Engineer: The target is the mannitol-specific phosphotransferase enzyme IIA component from Mycoplasma.

Target sequence: MIKNKESVFLIDKFNSKIEAIEFVGNKMVELGYVDKQYIDSMIERDKTASVAIGNYLAIPHGNSDGFKYIKNSGILVVKLKEALTWDDEKVNWIVALALEGDNQLEALQNLAIAFSEKSEVESMNKNLNTLDEIFDFFSNLESEQD

Starting minibinder sequence: MRLPAKEILTKLRRLRKLLERRKKVRGSIKFRQFLLFMEAEWEVRAVREEAEEARTGKPPVANQ

Computed backbone of the complex, before any changes:
């Protein structure tokens, strides 16, 4: 669930997946979502299996031992203007998760549906070009009622 | 309110099966592999929680 525009970024490019992970990790520390050790947890998680899941999407997150570094649940969204080669995938969308349990499952479900069709993601790449547009899109994905 | 890892694992498996039934999503090998890896991580956590619950309730039988 994204309720804060400060969790949305529009970036021209990253030079590597490590730079991208470090960027989102540092922003999550600044926002109070995680302790800095979560960044190392995300890097370790990426080494075990790719978080670039196709259709221009990467979902960096910590490994199972990293949950203890989550202070406040949160999601960060980065749109890249220039696609990043992340392992064997091209990525324009980075959705970093500082989530546990049901919140993580809800985010995964919403992302799976939103990124399920490559042509729809290509439309997202073309049409979501401002922070407000990106924020509005992701806020509506995560507008579940309690 | 934090759910037990076993319940999270059950819900995650249900999510994967639901997405596999959708024809458009079923073709994403990368996403399926990602979900299977997440399930493996949650299974480890569920085993740890069950072991800890057994310790705090009663000594393991092997230590009698």
């Amino acid at each position: 669930m994204i309720k804060n525009k400060e969790s949305v970024f529009l970036i021209d490019k990253f030079n590597s997946k490590i730079e991208a992970i470090e960027f989102v990790g540092n922003k999550m520390v600044e926002l109070g979502y995680v302790d800095k050790q979560y960044i190392d947890s995300m890097i370790e998680r990426d080494k075990t299996a790719s978080v670039a899941i196709g259709n221009y999407l990467a979902i960096p997150h910590g490994n199972s031992d990293g949950f203890k570094y989550i202070k406040n649940s949160g999601i960060l969204v980065v749109k890249l203007k220039e696609a990043l080669t992340w392992d064997d995938e091209k990525v324009n969308w980075i959705v970093a998760l500082a989530l546990e349990g049901d919140n993580q499952l809800e985010a995964l479900q919403n992302l799976a549906i939103a990124f399920s069709e490559k042509s729809e993601v290509e439309s997202m790449n073309k049409n979501l070009n401002t922070l407000d547009e990106i924020f509005d899109f992701f806020s509506n994905l995560e507008s579940e009622q309690d | 309110m934090r759910l037990p890892a076993k319940e999270i694992l059950t819900k995650l498996r249900r999510l994967r099966k639901l997405l596999e039934r959708r024809k458009k999503v079923r073709g994403s090998i990368k996403f399926r592999q990602f979900l299977l890896f997440m399930e493996a991580e949650w299974e480890v956590r569920a085993v740890r929680e069950e072991a800890e619950e057994a310790r705090t309730g009663k000594p393991p039988v092997a230590n009698q």

Analyst: Every structure and binding outcome here comes from computation, not experiment.

Engineer: Quick sanity check on the binder replacement L18K: predicted gain, loss, or wash?

Analyst: A wash, so the parent sequence stays. In helix 1, L18 has no steady target contact. Lysine reaches target Q145, but binder R45 loses its hydrogen bond to the backbone of target S64, and the changes may offset each other.

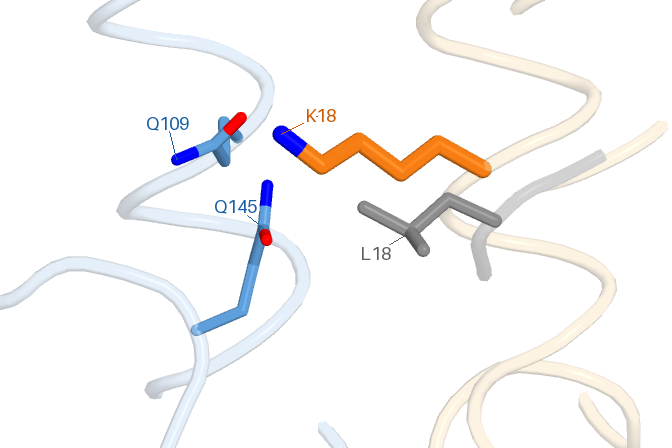
L18K near target Q109 and Q145, with the old side chain gray, the new one orange and target residues blue. In every panel, a dashed line is a polar contact in that particular model; some don't hold up in repeat predictions, and the text doesn't count them.

Engineer: Is L3Y with F31H expected to enhance or reduce affinity?

Analyst: Expected to reduce it greatly. Binder L3, in a loop, only grazes target D102, while F31 in helix 3 rests against target I53 and A112. Polar histidine may suit that nonpolar patch poorly, but the variant has no reliable bound structure and neither replacement is isolated.

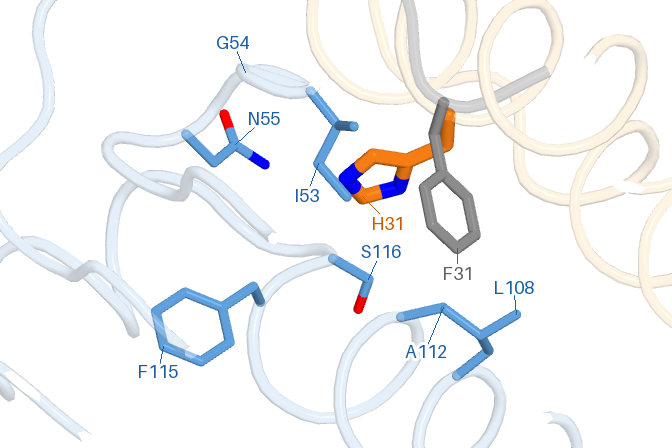
F31H with nearby target residues, including I53, L108 and A112.

Engineer: How should R2N with E41A rank against the parent sequence in predicted binding?

Analyst: Far below, and its placement is uncertain. The binder's loop residue R2 forms a salt bridge with target E100, which neutral asparagine cannot keep. E41 in helix 3 only brushes target R45, N63 and S64. Either replacement could contribute.

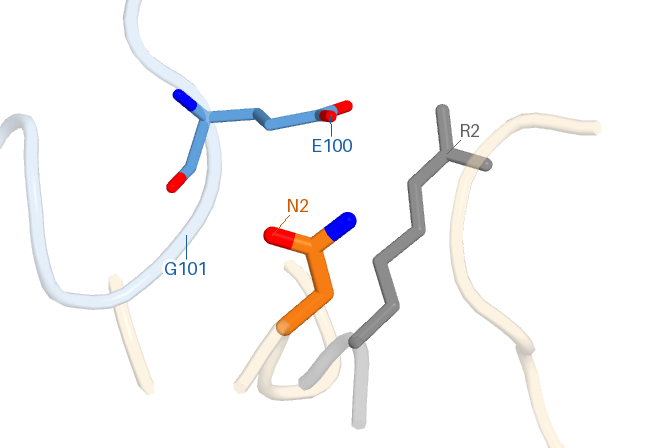
R2N beside target E100 and G101.

Engineer: W42Q with R48Y: predicted gain, loss, or wash?

Analyst: A large loss, with no dependable docking arrangement. In the binder's helix 3, W42 lies against target F67 and R48 pairs with target D65. Giving up an aromatic contact and a salt bridge together may be more than this parent sequence can tolerate.

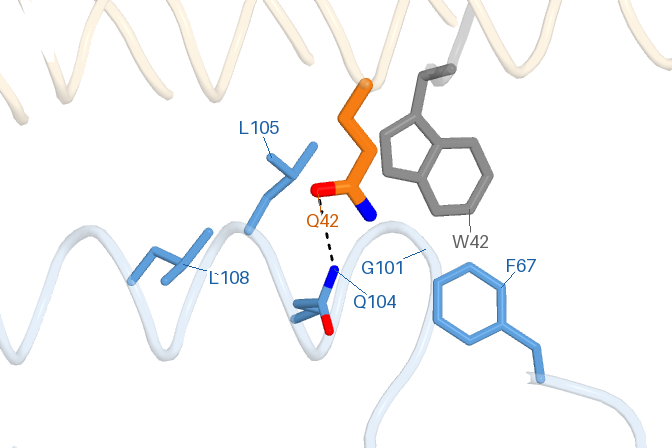
W42Q near target F67, G101, Q104, L105 and L108.

Engineer: Is L3F with R48M expected to be affinity-enhancing or affinity-reducing?

Analyst: Expected to be strongly reducing. Methionine cannot keep the salt bridge to target D65, and phenylalanine enlarges a loop residue that hardly meets target D102. The modelled complex is too uncertain to show the new contacts or settle the cause.

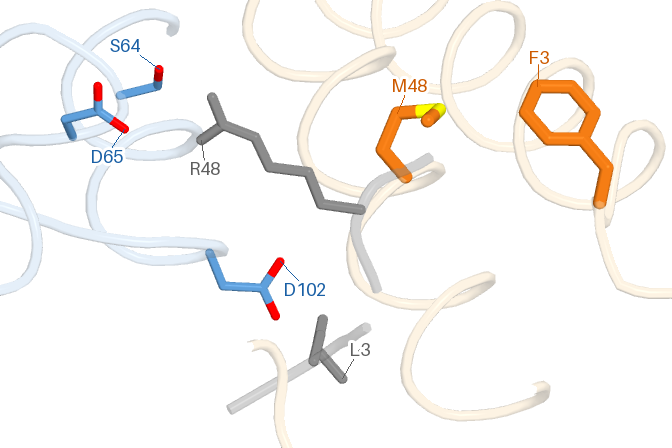
R48M and L3F laid onto the earlier design's pose, with target S64, D65 and D102.

Engineer: Where does K30T rank against the parent sequence in predicted binding?

Analyst: Far below. Binder K30, in helix 3, lies against target I53 and E89 and forms salt bridges with target D88 and E89. The variant cannot be placed reliably, but short, neutral threonine probably lacks the reach and charge this acidic site favors.

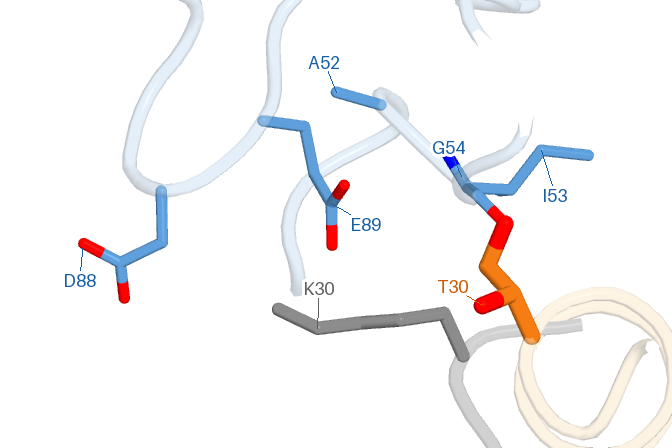
K30T with target A52, I53, G54, D88 and E89.

Engineer: Quick check on S28W: predicted gain, loss, or wash?

Analyst: A large gain, and this becomes the parent sequence. The loop serine has no steady partner. Tryptophan hydrogen-bonds to the backbone of target I53 and spreads across target I53, G54, N55, L57, A112, F115 and S116. Covering that surface with a broad ring likely drives the gain. Binder K24 also meets target S116, while binder F34 leaves target L108.

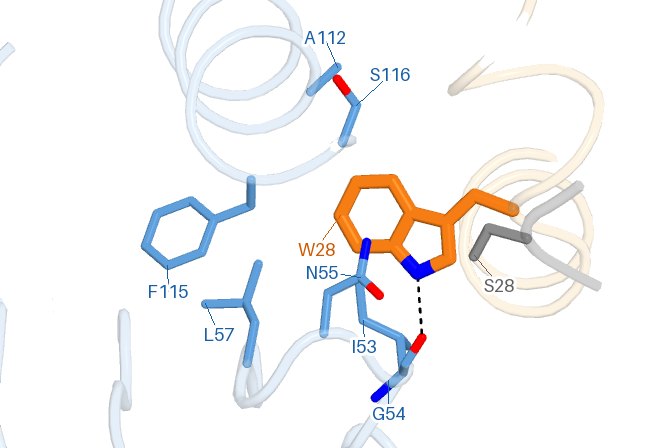
S28W among target I53, G54, N55, L57, A112, F115 and S116.

Engineer: Is M1K with L18K expected to enhance or reduce affinity?

Analyst: Expected to enhance it, and both carry forward. Binder position 1 has no steady contact either way, and position 18 goes from skimming target Q109 to skimming Q109 and D146. Elsewhere, binder W42 meets target G101 and binder R45 forms a salt bridge with target E100. Added positive charge may complement the acidic target, but the replaced residues' contacts explain little.

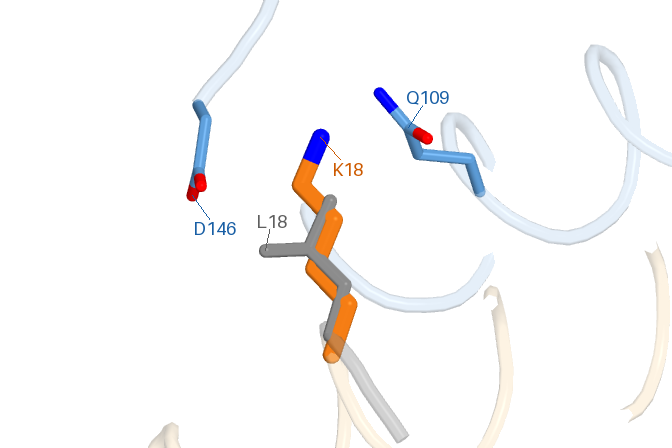
L18K near target Q109 and D146.

Engineer: How should L15Y rank in predicted binding?

Analyst: Below the parent sequence. Both side chains contact target L105 and Q109 from helix 1, but binder K11 and L12 lose target L105, and binder L19 loses target Q109. The bulkier ring may displace its neighbors. New contacts from binder I8 and K11 to target D102, and from binder R48 to the target S64 backbone, apparently do not compensate.

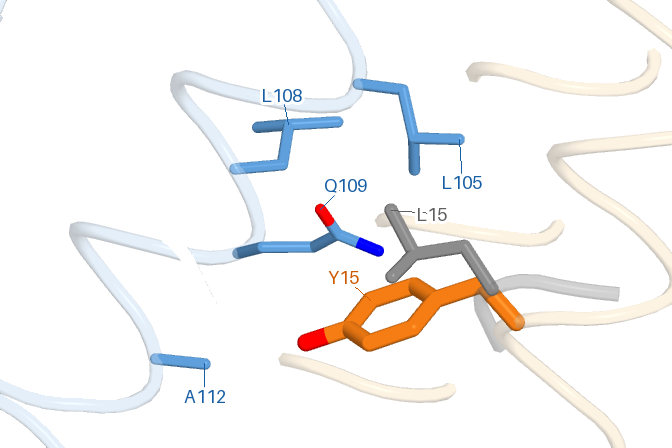
L15Y with target L105, L108, Q109 and A112.

Engineer: F34Y with R48H: predicted gain, loss, or wash?

Analyst: A loss. In helix 3, Y34 keeps the contacts with target V51, I53, I59 and H61, adding hydrogen bonds to H61 and the I59 backbone. However, binder H48 loses the salt bridge to target D65, and binder R45 loses its bridge to target E100. Those losses, or the cost of burying a hydroxyl, may outweigh the new bonds.

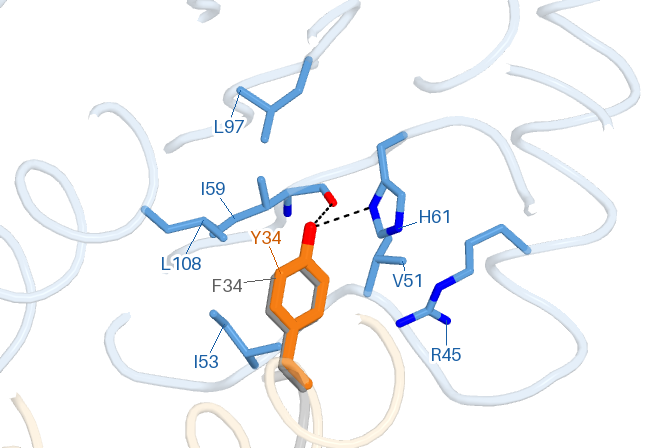
F34Y among target residues including V51, I53, I59 and H61.

Engineer: Is W28Q with R45F expected to raise or lower affinity?

Analyst: Expected to lower it sharply. Binder Q28 touches target S116 and hydrogen-bonds to the target A112 backbone, but the ring's broad coverage is gone. In helix 3, F45 contacts target S64 and F67 and gives up the salt bridge to target E100. Given S28W, losing the ring is a likely contributor.

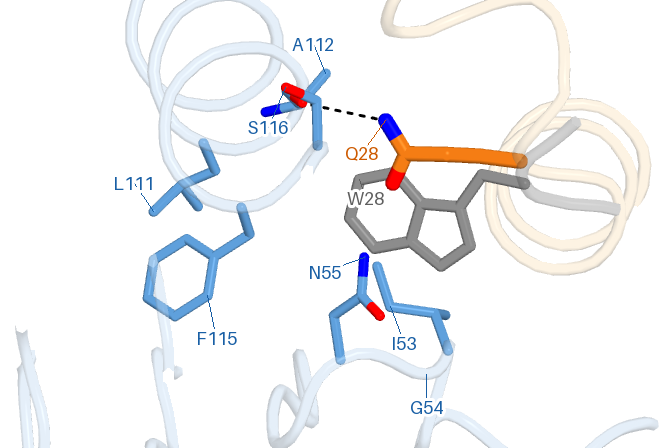
W28Q with target residues including I53, A112, F115 and S116.

Engineer: Where does K30H rank in predicted binding?

Analyst: Far below the parent sequence. Histidine still touches target I53 and hydrogen-bonds to target E89, but the salt bridges to D88 and E89 disappear, and binder W28 loses target L57. Together with K30T, this suggests that the site needs positive charge beyond mere polarity.

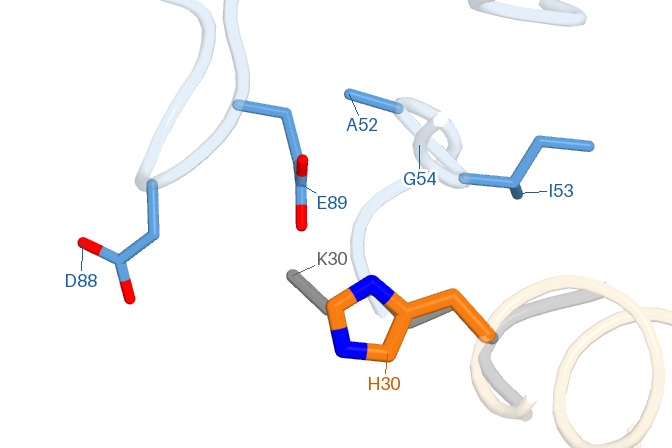
K30H with target A52, I53, G54, D88 and E89.

Engineer: Sanity check on I8F with W28Y: predicted gain, loss, or wash?

Analyst: A gain, and both join the parent sequence. In helix 1, F8 keeps target G101 and adds L105. Binder Y28 retains most of tryptophan's contacts, trades target L57 for G54, and hydrogen-bonds to the backbones of target I53 and G54. Binder R2 gains contacts with target F67 and E100, and binder L3 with target G101, though binder K24, F34 and M38 shed some packing. Neither replacement can be credited alone.

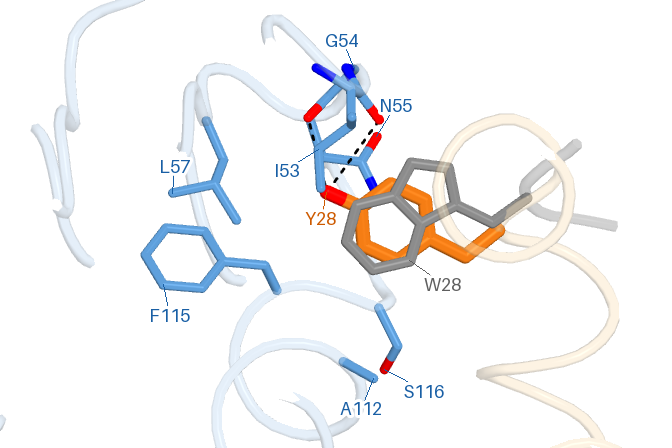
W28Y among target I53, G54, N55, L57, A112, F115 and S116.

Engineer: Is K18S with R48Y expected to enhance or reduce affinity?

Analyst: Expected to do neither, so the parent sequence stays. Binder K18's hydrogen bond to target Q145 and R48's salt bridge to target D65 vanish, and neither new residue finds a steady partner. Binder L19 also loses target Q109. These contacts seem dispensable in this background.

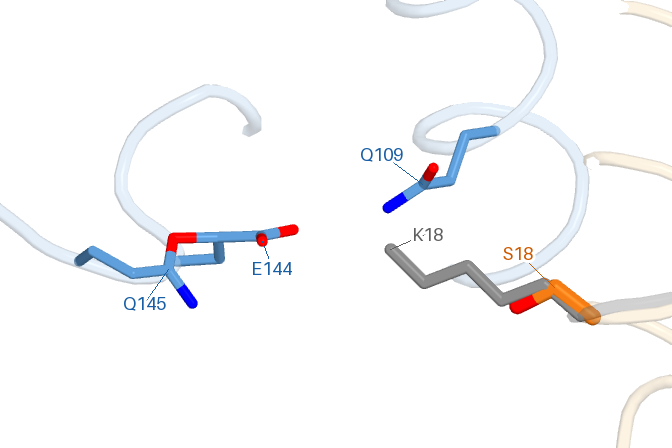
K18S near target Q109, E144 and Q145.

Engineer: How should Y28I with K30M rank in predicted binding?

Analyst: Below the parent sequence. Binder I28 keeps only target S116. Binder M30 lies along target I53, G54 and N55 but cannot form salt bridges, and binder K24 loses its bridge to target E120. New contacts from binder V25 and G27 to target S116, and from binder F31 to target L57, may cushion the loss of ring and charge.

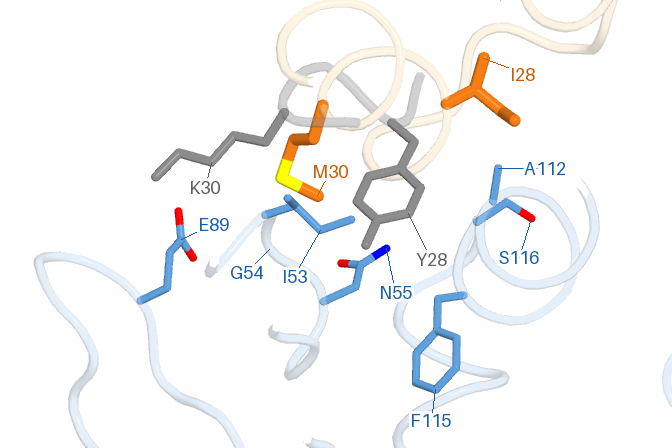
Y28I and K30M with target residues including I53, G54, N55, E89 and S116.

Engineer: W42E with V44E: predicted gain, loss, or wash?

Analyst: A wash, and neither is kept. In helix 3, position 42 loses target S64 and F67, while position 44 has no steady contact before or after. Binder R2 shifts from target F67 and E100 to hydrogen bonds with target S64, which may compensate.

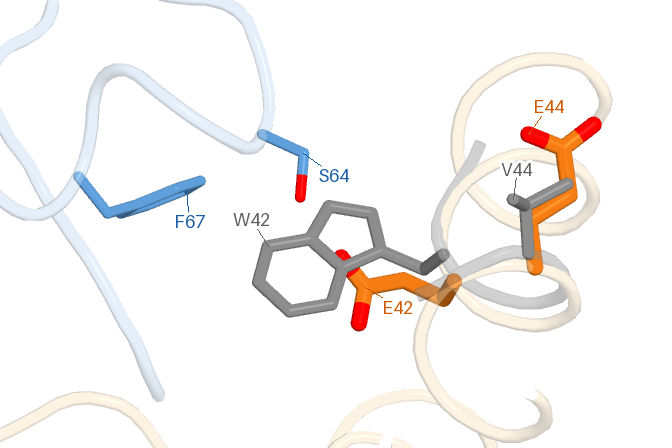
W42E and V44E with target S64 and F67.

Engineer: Is A62S expected to strengthen or weaken binding?

Analyst: Expected to do neither, and the parent sequence stays. Neither side chain steadily engages the target from this loop near the binder's end, so the hydroxyl probably has little to do.

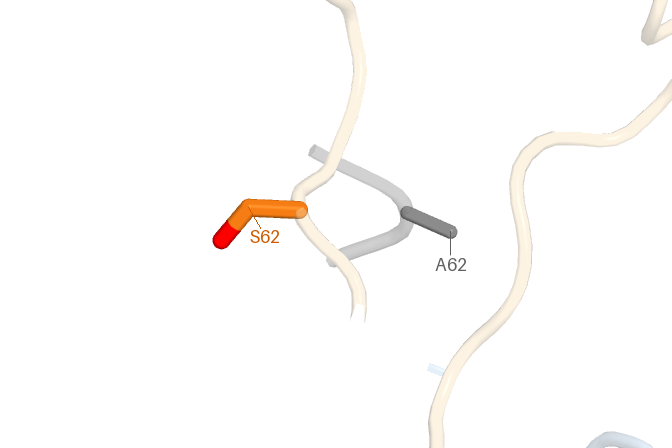
A62S with the old binder laid onto the new pose and no target residue close enough to draw.

Engineer: Where does K11E with L15E rank in predicted binding?

Analyst: Far below the parent sequence. In helix 1, E11 loses the salt bridge to target D102 and only grazes target L105, while E15 keeps L105 but loses target Q109. Binder R2, L3 and K30 also lose contacts, though binder W42 and R45 gain some. Repulsion from target D102 and charge beside a nonpolar surface are both plausible causes.

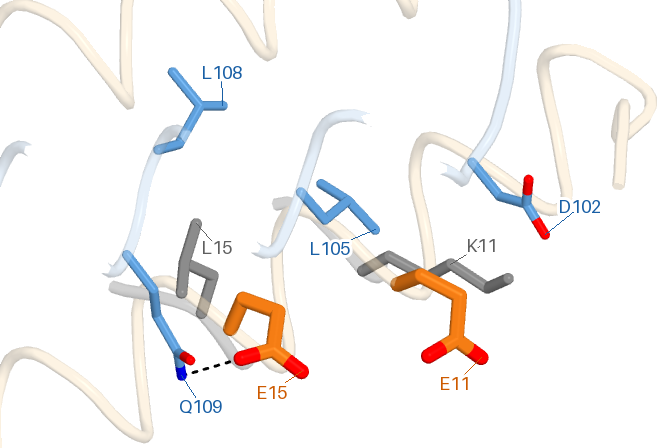
L15E and K11E with target D102, L105, L108 and Q109.

Engineer: Which design ranks best overall?

Analyst: The variant carrying M1K, I8F, L18K and S28Y relative to the start. It is predicted to bind far better than the start, and its interface is modelled with confidence.

Final sequence: KRLPAKEFLTKLRRLRKKLERRKKVRGYIKFRQFLLFMEAEWEVRAVREEAEEARTGKPPVANQ

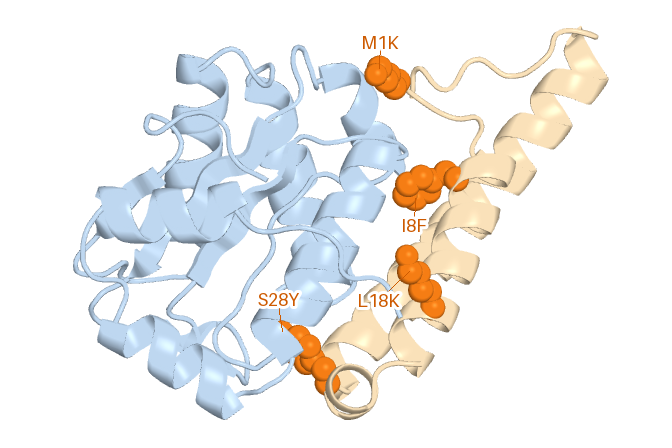
The whole final complex, with the target pale blue, the binder pale orange and side chains that differ from the start as orange spheres.

Engineer: What does this target want from a binder?

Analyst: The predictions favor an aromatic ring that can donate a hydrogen bond at binder position 28, tryptophan or tyrosine, covering the target around I53, N55, F115 and S116. Beside it, they favor a long, positive side chain at binder position 30 for target D88 and E89. Single replacements support both.

The remaining evidence comes mostly from contacts and paired replacements. It favors nonpolar binder residues at 8, 12, 15 and 19 along the target helix from L105 to I113, with binder K11 facing target D102. Binder F31 and F34 supply rings against target I53 and L108.

The predictions argue against removing the ring at binder position 28 or the charge at 30, against tyrosine at 15, and against making 11 and 15 acidic together. Histidine at 31 and tyrosine at 34 are suspect, though neither is isolated. Binder position 62 tolerates serine, while replacements at 42 and 48 look tolerable only in some combinations, with the rest of the interface well supported.